The binder, a nanobody, covers a surface of Polya polymerase from Lachnospiraceae where a short strand near the start of the chain meets a helix near its end and the neighbouring loops. The target sequence may be just one domain of the protein. All structures and outcomes here come from computation, and no affinity is measured.

Target sequence: MKLKDNLKGNIEIMEFLEAVKRCRGDVLFQTTEGDSLNLKSQLSEYIFLASALTNDIIQRGEIIIENPADLDYIEKFVD

Starting nanobody: DVQLVESGGGLVQPGGSLRLSCAASESISSSYNMAWYRQGPGEQRELVAVIKTNGKAEYADSVKGRFTISRDNAKNMVYLLMSNLRPEDTAVYYCNRLEDSPWGQGTQVTVSS

In silico complex, binder last:
């Protein structure tokens, strides 16, 4: 079972990405266009951070938490 | 000191309904994500439903549309309403803080034709 959540609008991006690194499973960011970034990957983290500087992509995408127990690490960043 | 007591299980026919209850200490009333798990004979314990601190629920595909998780924070209760039960839903059901608390005894649900 995977959890699906939206990012909050006013999150500290670097704090969020550090929390993702603490997760035991994968955390995916899925855009409305169907693209998917594994935020535990360094390359995907960089792409996500660069895209977040425009601010629109964060509000248009969904977080997928592949290990439900990891919700405790990142719940303050998601709705 | 998180103590969880499951109840409401029983023997039902296929297509029947049951409501499971999870009574908890004061510490789970509003501050924690809560979940129901189940373990069938010879199987690993699997997550079936989650209710988040914001009140939103998520379900395993095998139970979507048949099970409803809810919580009553004033009573420190978590519920699982099970409808249209099938033989494969036969299991011991447990509530937990996303595996962050000791497991209770669980409550047996048996769906028998």
């Amino acid at each position: 079972m995977k959890l699906k959540d939206n990012l909050k609008g006013n999150i500290e991006i670097m704090e969020f990405l550090e929390a993702v690194k603490r997760c035991r499973g994968d955390v995916l960011f899925q855009t409305t266009e169907g693209d998917s970034l594994n935020l535990k990957s360094q390359l995907s983290e960089y792409i996500f951070l660069a895209s977040a500087l425009t601010n629109d992509i964060i509000q248009r995408g969904e977080i997928i938490i592949e290990n439900p127990a990891d919700l405790d690490y990142i719940e303050k960043f998601v709705d | 000191d998180v103590q969880l007591v499951e109840s409401g299980g029983g023997l039902v026919q296929p297509g029947g309904s049951l409501r499971l209850s999870c009574a908890a200490s004061e510490s789970i009333s509003s501050s924690y994500n809560m979940a129901w798990y189940r373990q069938g004979p010879g199987e690993q314990r699997e997550l079936v439903a989650v209710i988040k601190t914001n009140g939103k629920a998520e379900y395993a595909d095998s139970v979507k549309g048949r099970f409803t998780i809810s919580r009553d924070n004033a009573k420190n209760m978590v519920y699982l309403l099970m409808s249209n039960l099938r033989p494969e839903d036969t299991a011991v059901y447990y509530c937990n803080r996303l595996e962050d608390s000791p497991w209770g005894q669980g409550t047996q649900v048996t769906v028998s034709s």

Numbering runs sequentially along each chain rather than following an antibody scheme. At the outset, the binder's L47, V50, K52 and E58 face the target's N-terminal stretch, M1 to D5, while its N33 and L98 meet the helix around L71. Each step alters the working design, the best so far, and is compared with it.

## Step 1: L98G

In this binder, L98G is predicted to reduce binding sharply. L98, in CDR3, rests against the target's L71, and with glycine there the complex has no reliable pose. Glycine removes the side chain and loosens the backbone, so the starting design may depend on this hydrophobic contact or on the loop shape that leucine supports. The change is dropped.

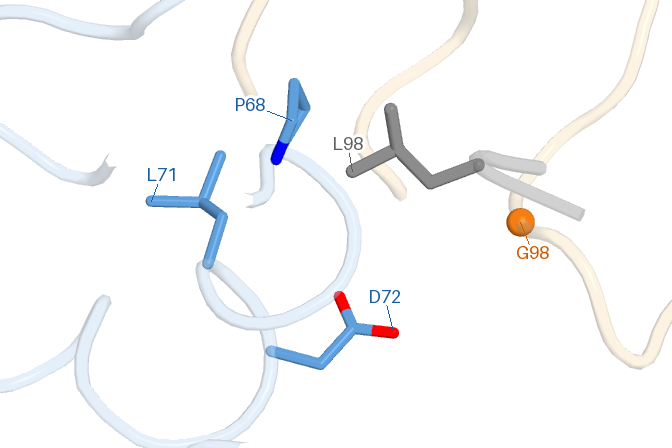
L98G overlaid on the earlier pose near P68, L71 and D72, with the old side chain gray, the new one orange and target residues blue. Throughout, dashed lines are the polar contacts of just the one model drawn; a bond that most other predictions lack is treated as absent in the text.

## Step 2: N54L and L98R

If N54L and L98R are introduced, the predicted verdict for binding is severe impairment. The binder's N54, in CDR2, only grazes the target's D79, and L98 lies on L71. The variant cannot be placed with confidence. Putting a charge against a leucine is a plausible cost, but the changes are not separated, and neither is kept.

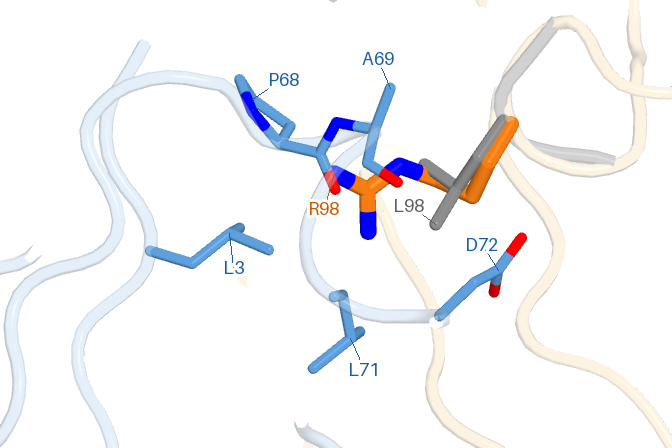
L98R overlaid on the earlier pose, with the target's P68, A69, L71 and D72.

## Step 3: N33S, N54L, Y59G and L98F

Predicted consequence of N33S, N54L, Y59G and L98F: weakened binding. N33, in CDR1, packs against the target's L71 and hydrogen bonds to E75, which the shorter serine may not reach. Phenylalanine keeps position 98 hydrophobic but alters its shape, while N54 and Y59 have only marginal contacts to lose. No dependable pose emerges to show which change matters, and the starting design stays.

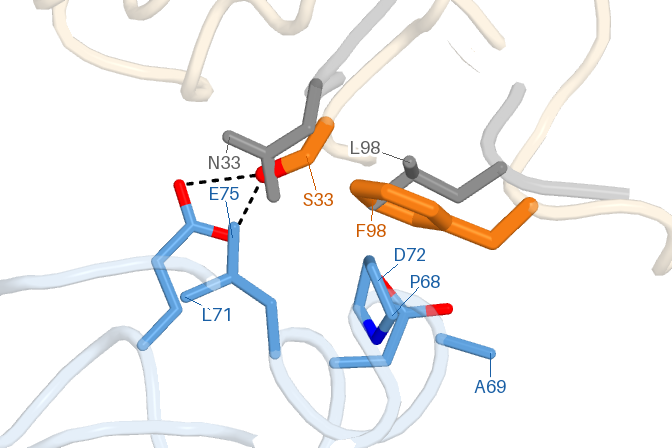
L98F and N33S beside the target's P68, L71, D72 and E75.

## Step 4: N33R

In this binder, N33R is expected to reduce binding. Arginine looks like a natural partner for the target's acidic D72 and E75, yet replacing the asparagine that touches L71 and E75 leaves the pose uncertain. The long side chain may not be accommodated among its present neighbours, though the contacts cannot confirm that. N33 remains.

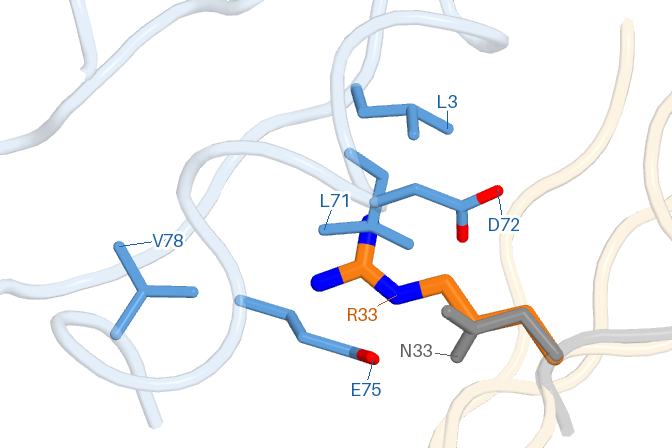
N33R overlaid on the earlier pose, near the target's L71, D72 and E75.

## Step 5: E58Q

If E58Q is introduced, the computed verdict for binding is improvement. E58, in CDR2, packs on the target's L3 and hydrogen bonds to the backbone of K4, but holds its negative charge close to D5. Glutamine, nearly the same shape, keeps the useful contacts and also hydrogen bonds to D5. The binder's K52 gains a bond to the backbone of D79.

Trading a repulsion for a hydrogen bond is the likely source of the benefit. E58Q enters the working design.

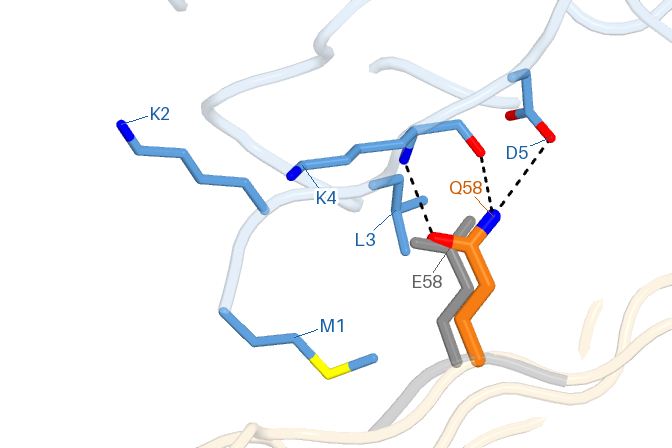
E58Q beside the target's L3, K4 and D5.

## Step 6: T53V and Q58M

Modelled consequence of T53V and Q58M: weakened binding. Both replace polar groups in CDR2 with nonpolar ones. Valine lacks the hydroxyl with which T53 bonds to the target's E75, and methionine still lies on L3 but gives up the bonds to K4 and D5.

The binder's K56 picks up a salt bridge with D5, while its K52 loses the D79 backbone and its D100 loses a salt bridge with R24. The missing polar contacts probably outweigh the gain, and both changes are discarded.

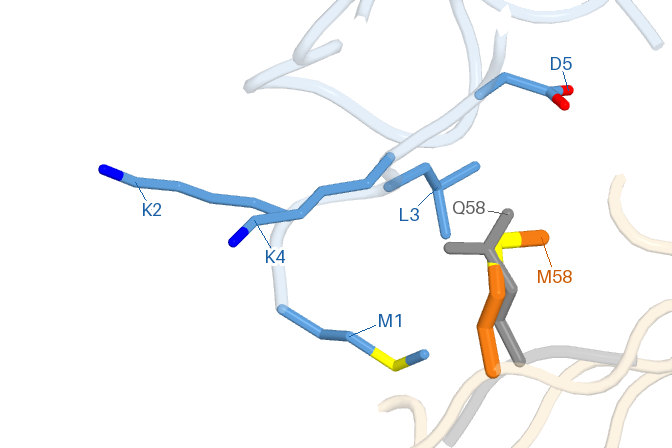
Q58M beside the target's L3, K4 and D5.

## Step 7: N33R and K52Y

In this binder, N33R with K52Y is predicted to boost binding. N33 now hydrogen bonds to the target's D72 and E75; arginine turns these into salt bridges and packs against L71 and E75. At position 52, tyrosine gives up lysine's salt bridge with D5 and its bond to the D79 backbone, but hydrogen bonds to D5 and lays its ring against D5, L71 and E75.

Around them, the binder's K56 takes over the salt bridge with D5, and T53 packs on E75 and bonds to it through its backbone. E99 leaves the like-charged D72, and D100 parts from R24. Since N33R alone fares worse in step 4, its value seems to depend on Y52, Q58 or both. The pair is carried forward.

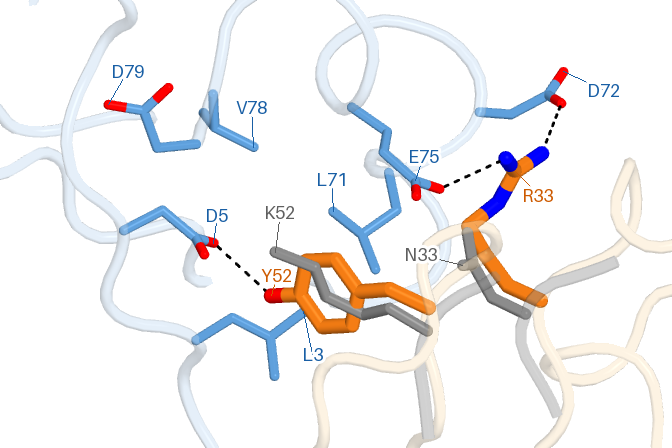
K52Y and N33R with the target's D5, L71, D72, E75 and D79.

## Step 8: E99Y

If E99Y is introduced, the predicted verdict for binding is strong impairment. E99, in CDR3, has no lasting contact here, and tyrosine reaches the target's A69. The binder's K56 also gains a bond to the K4 backbone. However, R33 loses its salt bridge with D72, Y52 stops packing on E75, and T53 loses its backbone bond to E75. In this setting the ring seems to disturb the hold on the helix, and it is not kept.

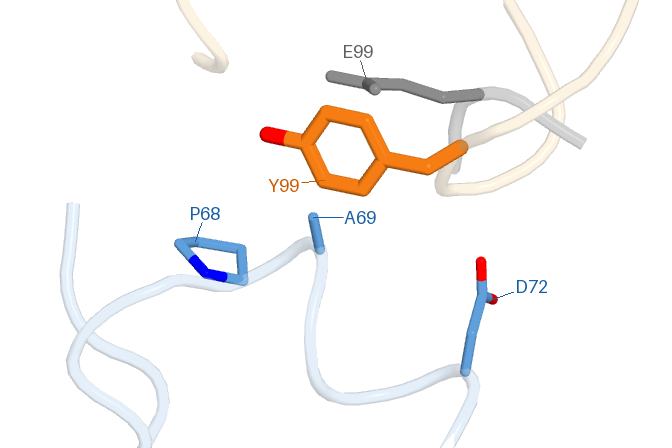
E99Y near the target's P68, A69 and D72, with the old binder overlaid on the new pose.

## Step 9: K56Y

Expected consequence of K56Y: greatly weakened binding. K56, in CDR2, forms a salt bridge with the target's D5 and bonds to the backbone of D79. With tyrosine, no credible pose is found. A flexible, positively charged side chain probably suits this acidic spot better than a neutral ring, especially now that position 52 is uncharged. K56 stays.

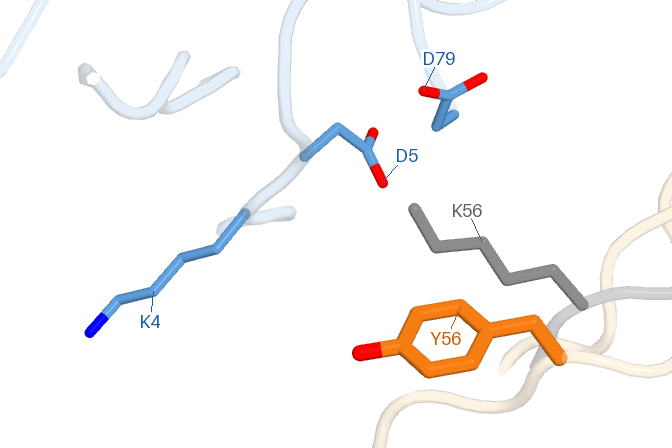
K56Y beside the target's K4, D5 and D79.

## Step 10: K56L and L98I

In this binder, K56L with L98I is predicted to reduce binding heavily. Leucine can reproduce neither of lysine's interactions with the target's D5 and D79. Isoleucine adds branching near the backbone at position 98, where leucine now sits against P68. The pose becomes unreliable. Losing the lysine would fit step 9, although isoleucine may contribute, and both changes are dropped.

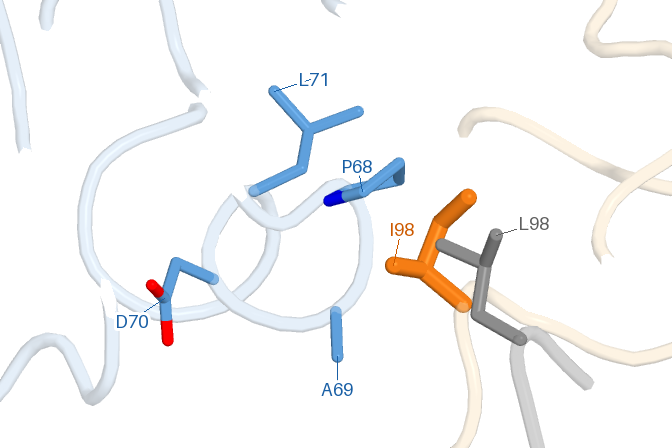
L98I near the target's P68, A69 and L71.

## Step 11: L98G

If L98G is introduced now, the modelled verdict for binding is improvement. The packing on the target's P68 disappears, and glycine merely brushes D72. The binder's Y32 settles against E75 and K76, and Y52 shifts from E75 to D79, while T53 loses its hydrogen bonds to E75.

The same change is very costly in step 1, where L98 lies on L71. With R33 and Y52 now covering that residue, the leucine may be dispensable, and removing it may let the loops sit differently. G98 joins the working design.

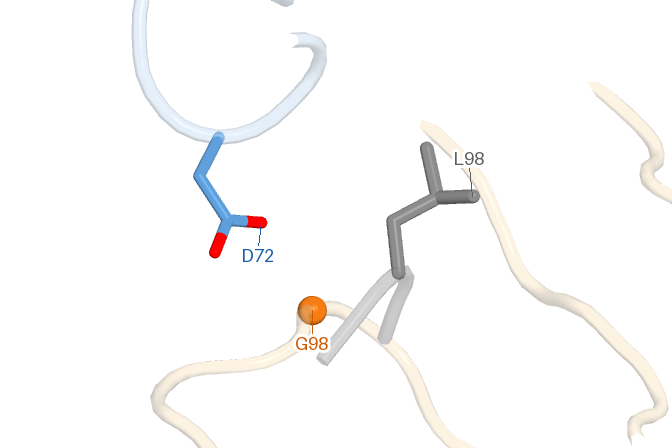
L98G near the target's D72, with the old binder overlaid on the new pose.

## Step 12: Y32L, R33N, V50T and N54L

Computed consequence of Y32L, R33N, V50T and N54L: much weaker binding. The set removes the ring lying on the target's E75 and K76, the charge paired with D72 and E75, and the amide that now bonds to D79. V50 only skims L3. With no trustworthy pose, the loss cannot be assigned to one change, and none is kept.

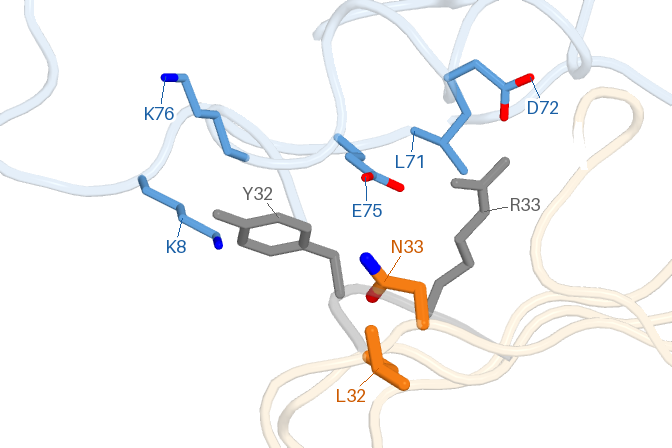
R33N and Y32L overlaid on the earlier pose, with the target's L71, D72, E75 and K76.

## Step 13: D100W

In this binder, D100W is expected to reduce binding. D100, in CDR3, bonds through its backbone to the target's D72, despite their like charges. Tryptophan removes the repulsion and packs on D72 and Y73, but the backbone bond goes. The binder's Y32 also leaves E75 and K76, and N54 loses its bond to D79. These losses appear to exceed the local gain, so D100 remains.

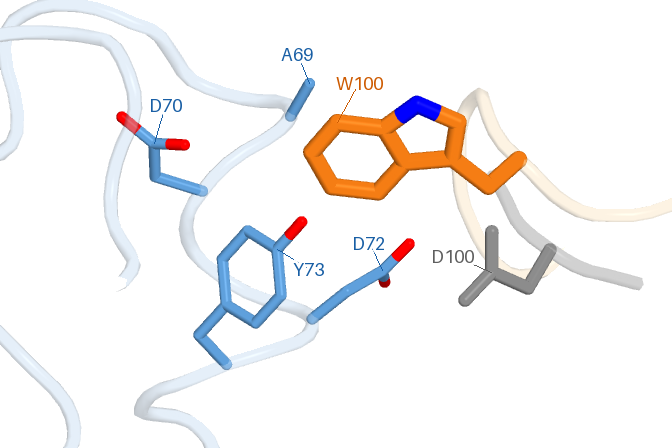
D100W near the target's A69, D72 and Y73.

## Step 14: Y32W, N54Y, Q58E and Y59S

If Y32W, N54Y, Q58E and Y59S are introduced, the predicted verdict for binding is severe impairment. Q58E restores the negative charge beside the target's D5, undoing step 5. Bulkier rings replace Y32, against E75 and K76, and N54, against D79, while Y59 has just a faint contact with M1. Repulsion and crowding are both possible, but no firm pose distinguishes them. The set is discarded.

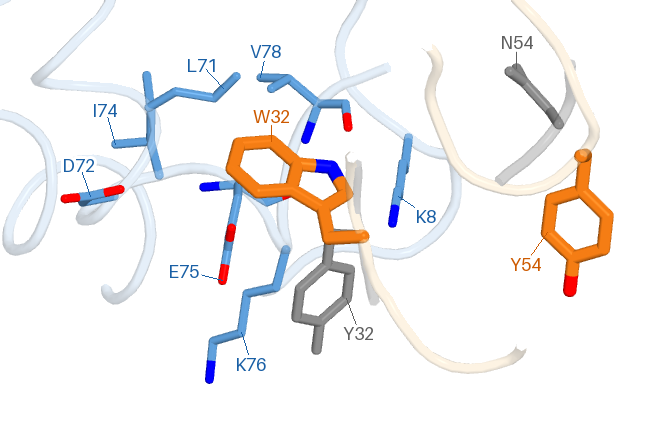
Y32W and N54Y overlaid on the earlier pose, near the target's E75, K76 and V78.

## Step 15: R33M and R97T

Predicted consequence of R33M and R97T: greatly weakened binding. Methionine might preserve R33's packing on the target's L71 but cannot form its salt bridges with D72 and E75. R97, in CDR3, hardly reaches E75. The variant has no convincing pose, perhaps because it loses positive charge facing an acidic helix. Both arginines stay.

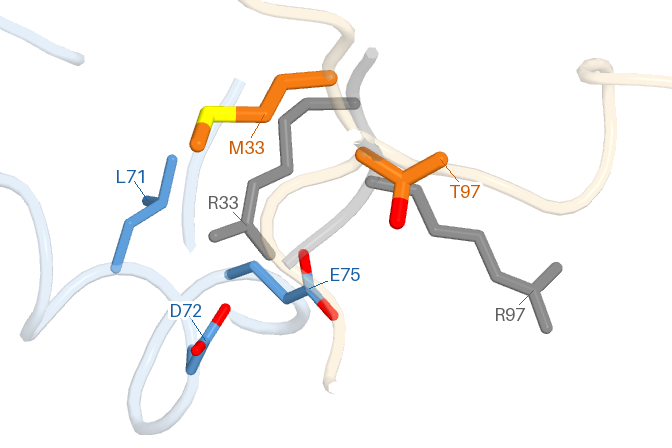
R33M and R97T with the target's L71, D72 and E75.

## Step 16: S30D, Y59F, E99Y and D100W

In this binder, S30D, Y59F, E99Y and D100W together are predicted to boost binding. Y99 keeps the packing on the target's A69 and the backbone bond to D72 that E99 has by now acquired. W100 sheds aspartate's repulsion, packs on R24 and D72, and retains its own backbone bond to D72. The framework residue L47 gains contact with L3. Position 30 stays clear of the target, and position 59 still only brushes M1.

E99Y and D100W each fare worse alone, in steps 8 and 13. They may support each other here, but the other changes could also matter. All four are carried forward.

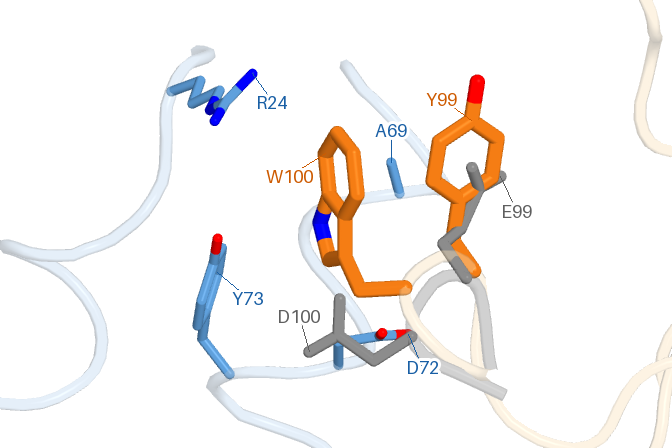
D100W and E99Y with the target's R24, A69, D72 and Y73.

## Step 17: R33V

If R33V is introduced, the computed verdict for binding is strong impairment. Valine is short and uncharged, unable to span the target's L71, D72 and E75 as arginine does, and the binder can no longer be placed reliably. This single change suggests that the interface now relies on R33, which is retained.

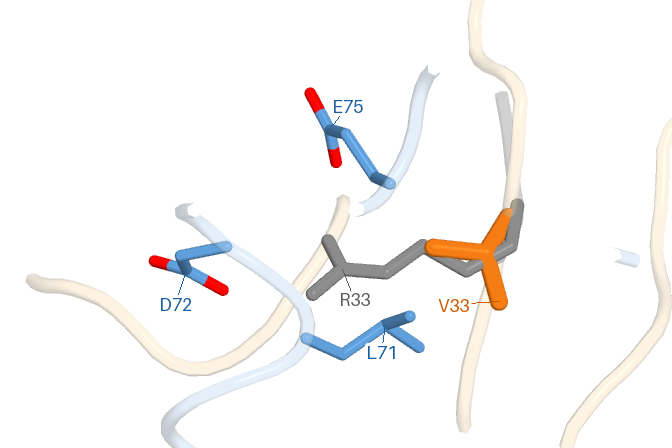
R33V overlaid on the earlier pose, beside the target's L71, D72 and E75.

## Step 18: Y32N and Y99E

Modelled consequence of Y32N and Y99E: weakened binding. Asparagine still touches the target's E75 and adds a hydrogen bond to K8, but loses tyrosine's packing on K76. Glutamate at 99 keeps the contacts with A69 and D72, while the binder's L47 slips off L3. Reduced packing may explain the decline, though neither change is isolated. Both are dropped.

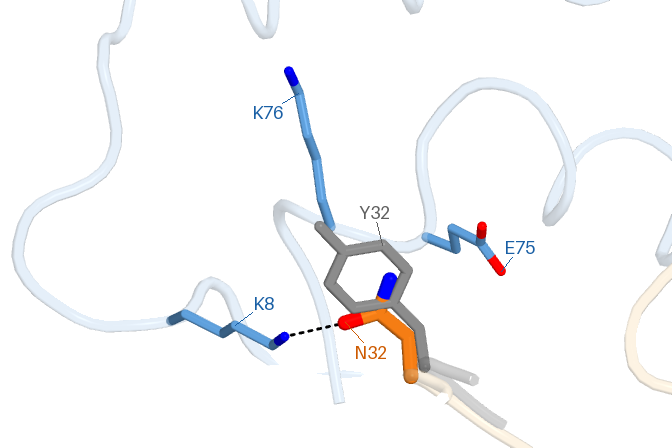
Y32N with the target's K8, E75 and K76.

## The resulting design

The best design is that of step 16, carrying S30D, N33R, K52Y, E58Q, Y59F, L98G, E99Y and D100W. It is predicted to bind far better than the starting nanobody, with a confidently modelled interface.

Final sequence: DVQLVESGGGLVQPGGSLRLSCAASESISDSYRMAWYRQGPGEQRELVAVIYTNGKAQFADSVKGRFTISRDNAKNMVYLLMSNLRPEDTAVYYCNRGYWSPWGQGTQVTVSS

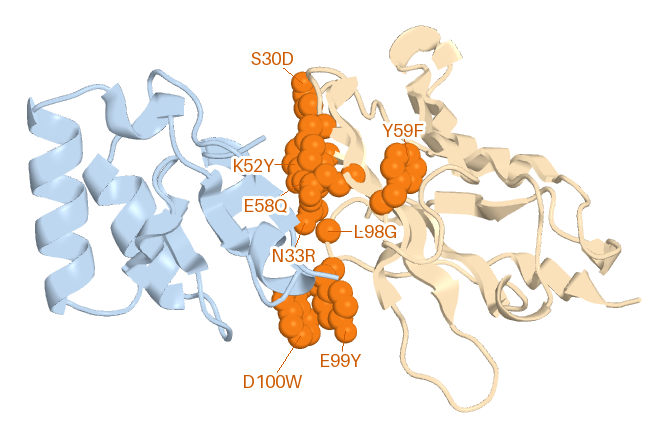
The whole final complex, with the target pale blue, the binder pale orange and side chains that differ from the start as orange spheres.

## What this target wants

The predictions favor positive charges and hydrogen bond donors facing the target's acidic residues. On the helix, the binder's R33 pairs with D72 and E75 while covering L71. At the strand and C-terminus, K56 engages D5 and D79, neutral Q58 bonds to K4 and D5, and N54 bonds to D79.

They also favor packing around these polar contacts: Y52 on D5, L71 and D79, Y32 on E75 and K76, and L47 on M1, L3 and P68. In CDR3, glycine at 98 is favored in the design carrying R33 and Y52, while Y99 on A69 and W100 on R24 and D72 are supported only as part of a combination.

The predictions argue against an acid at 58, neutral replacements for K56 or an established R33, and exchanging hydrogen bonding groups in CDR2 for hydrophobic ones. They also caution against judging a change apart from its neighbours, since the outcomes at 33, 98, 99 and 100 all depend on the rest of the binder.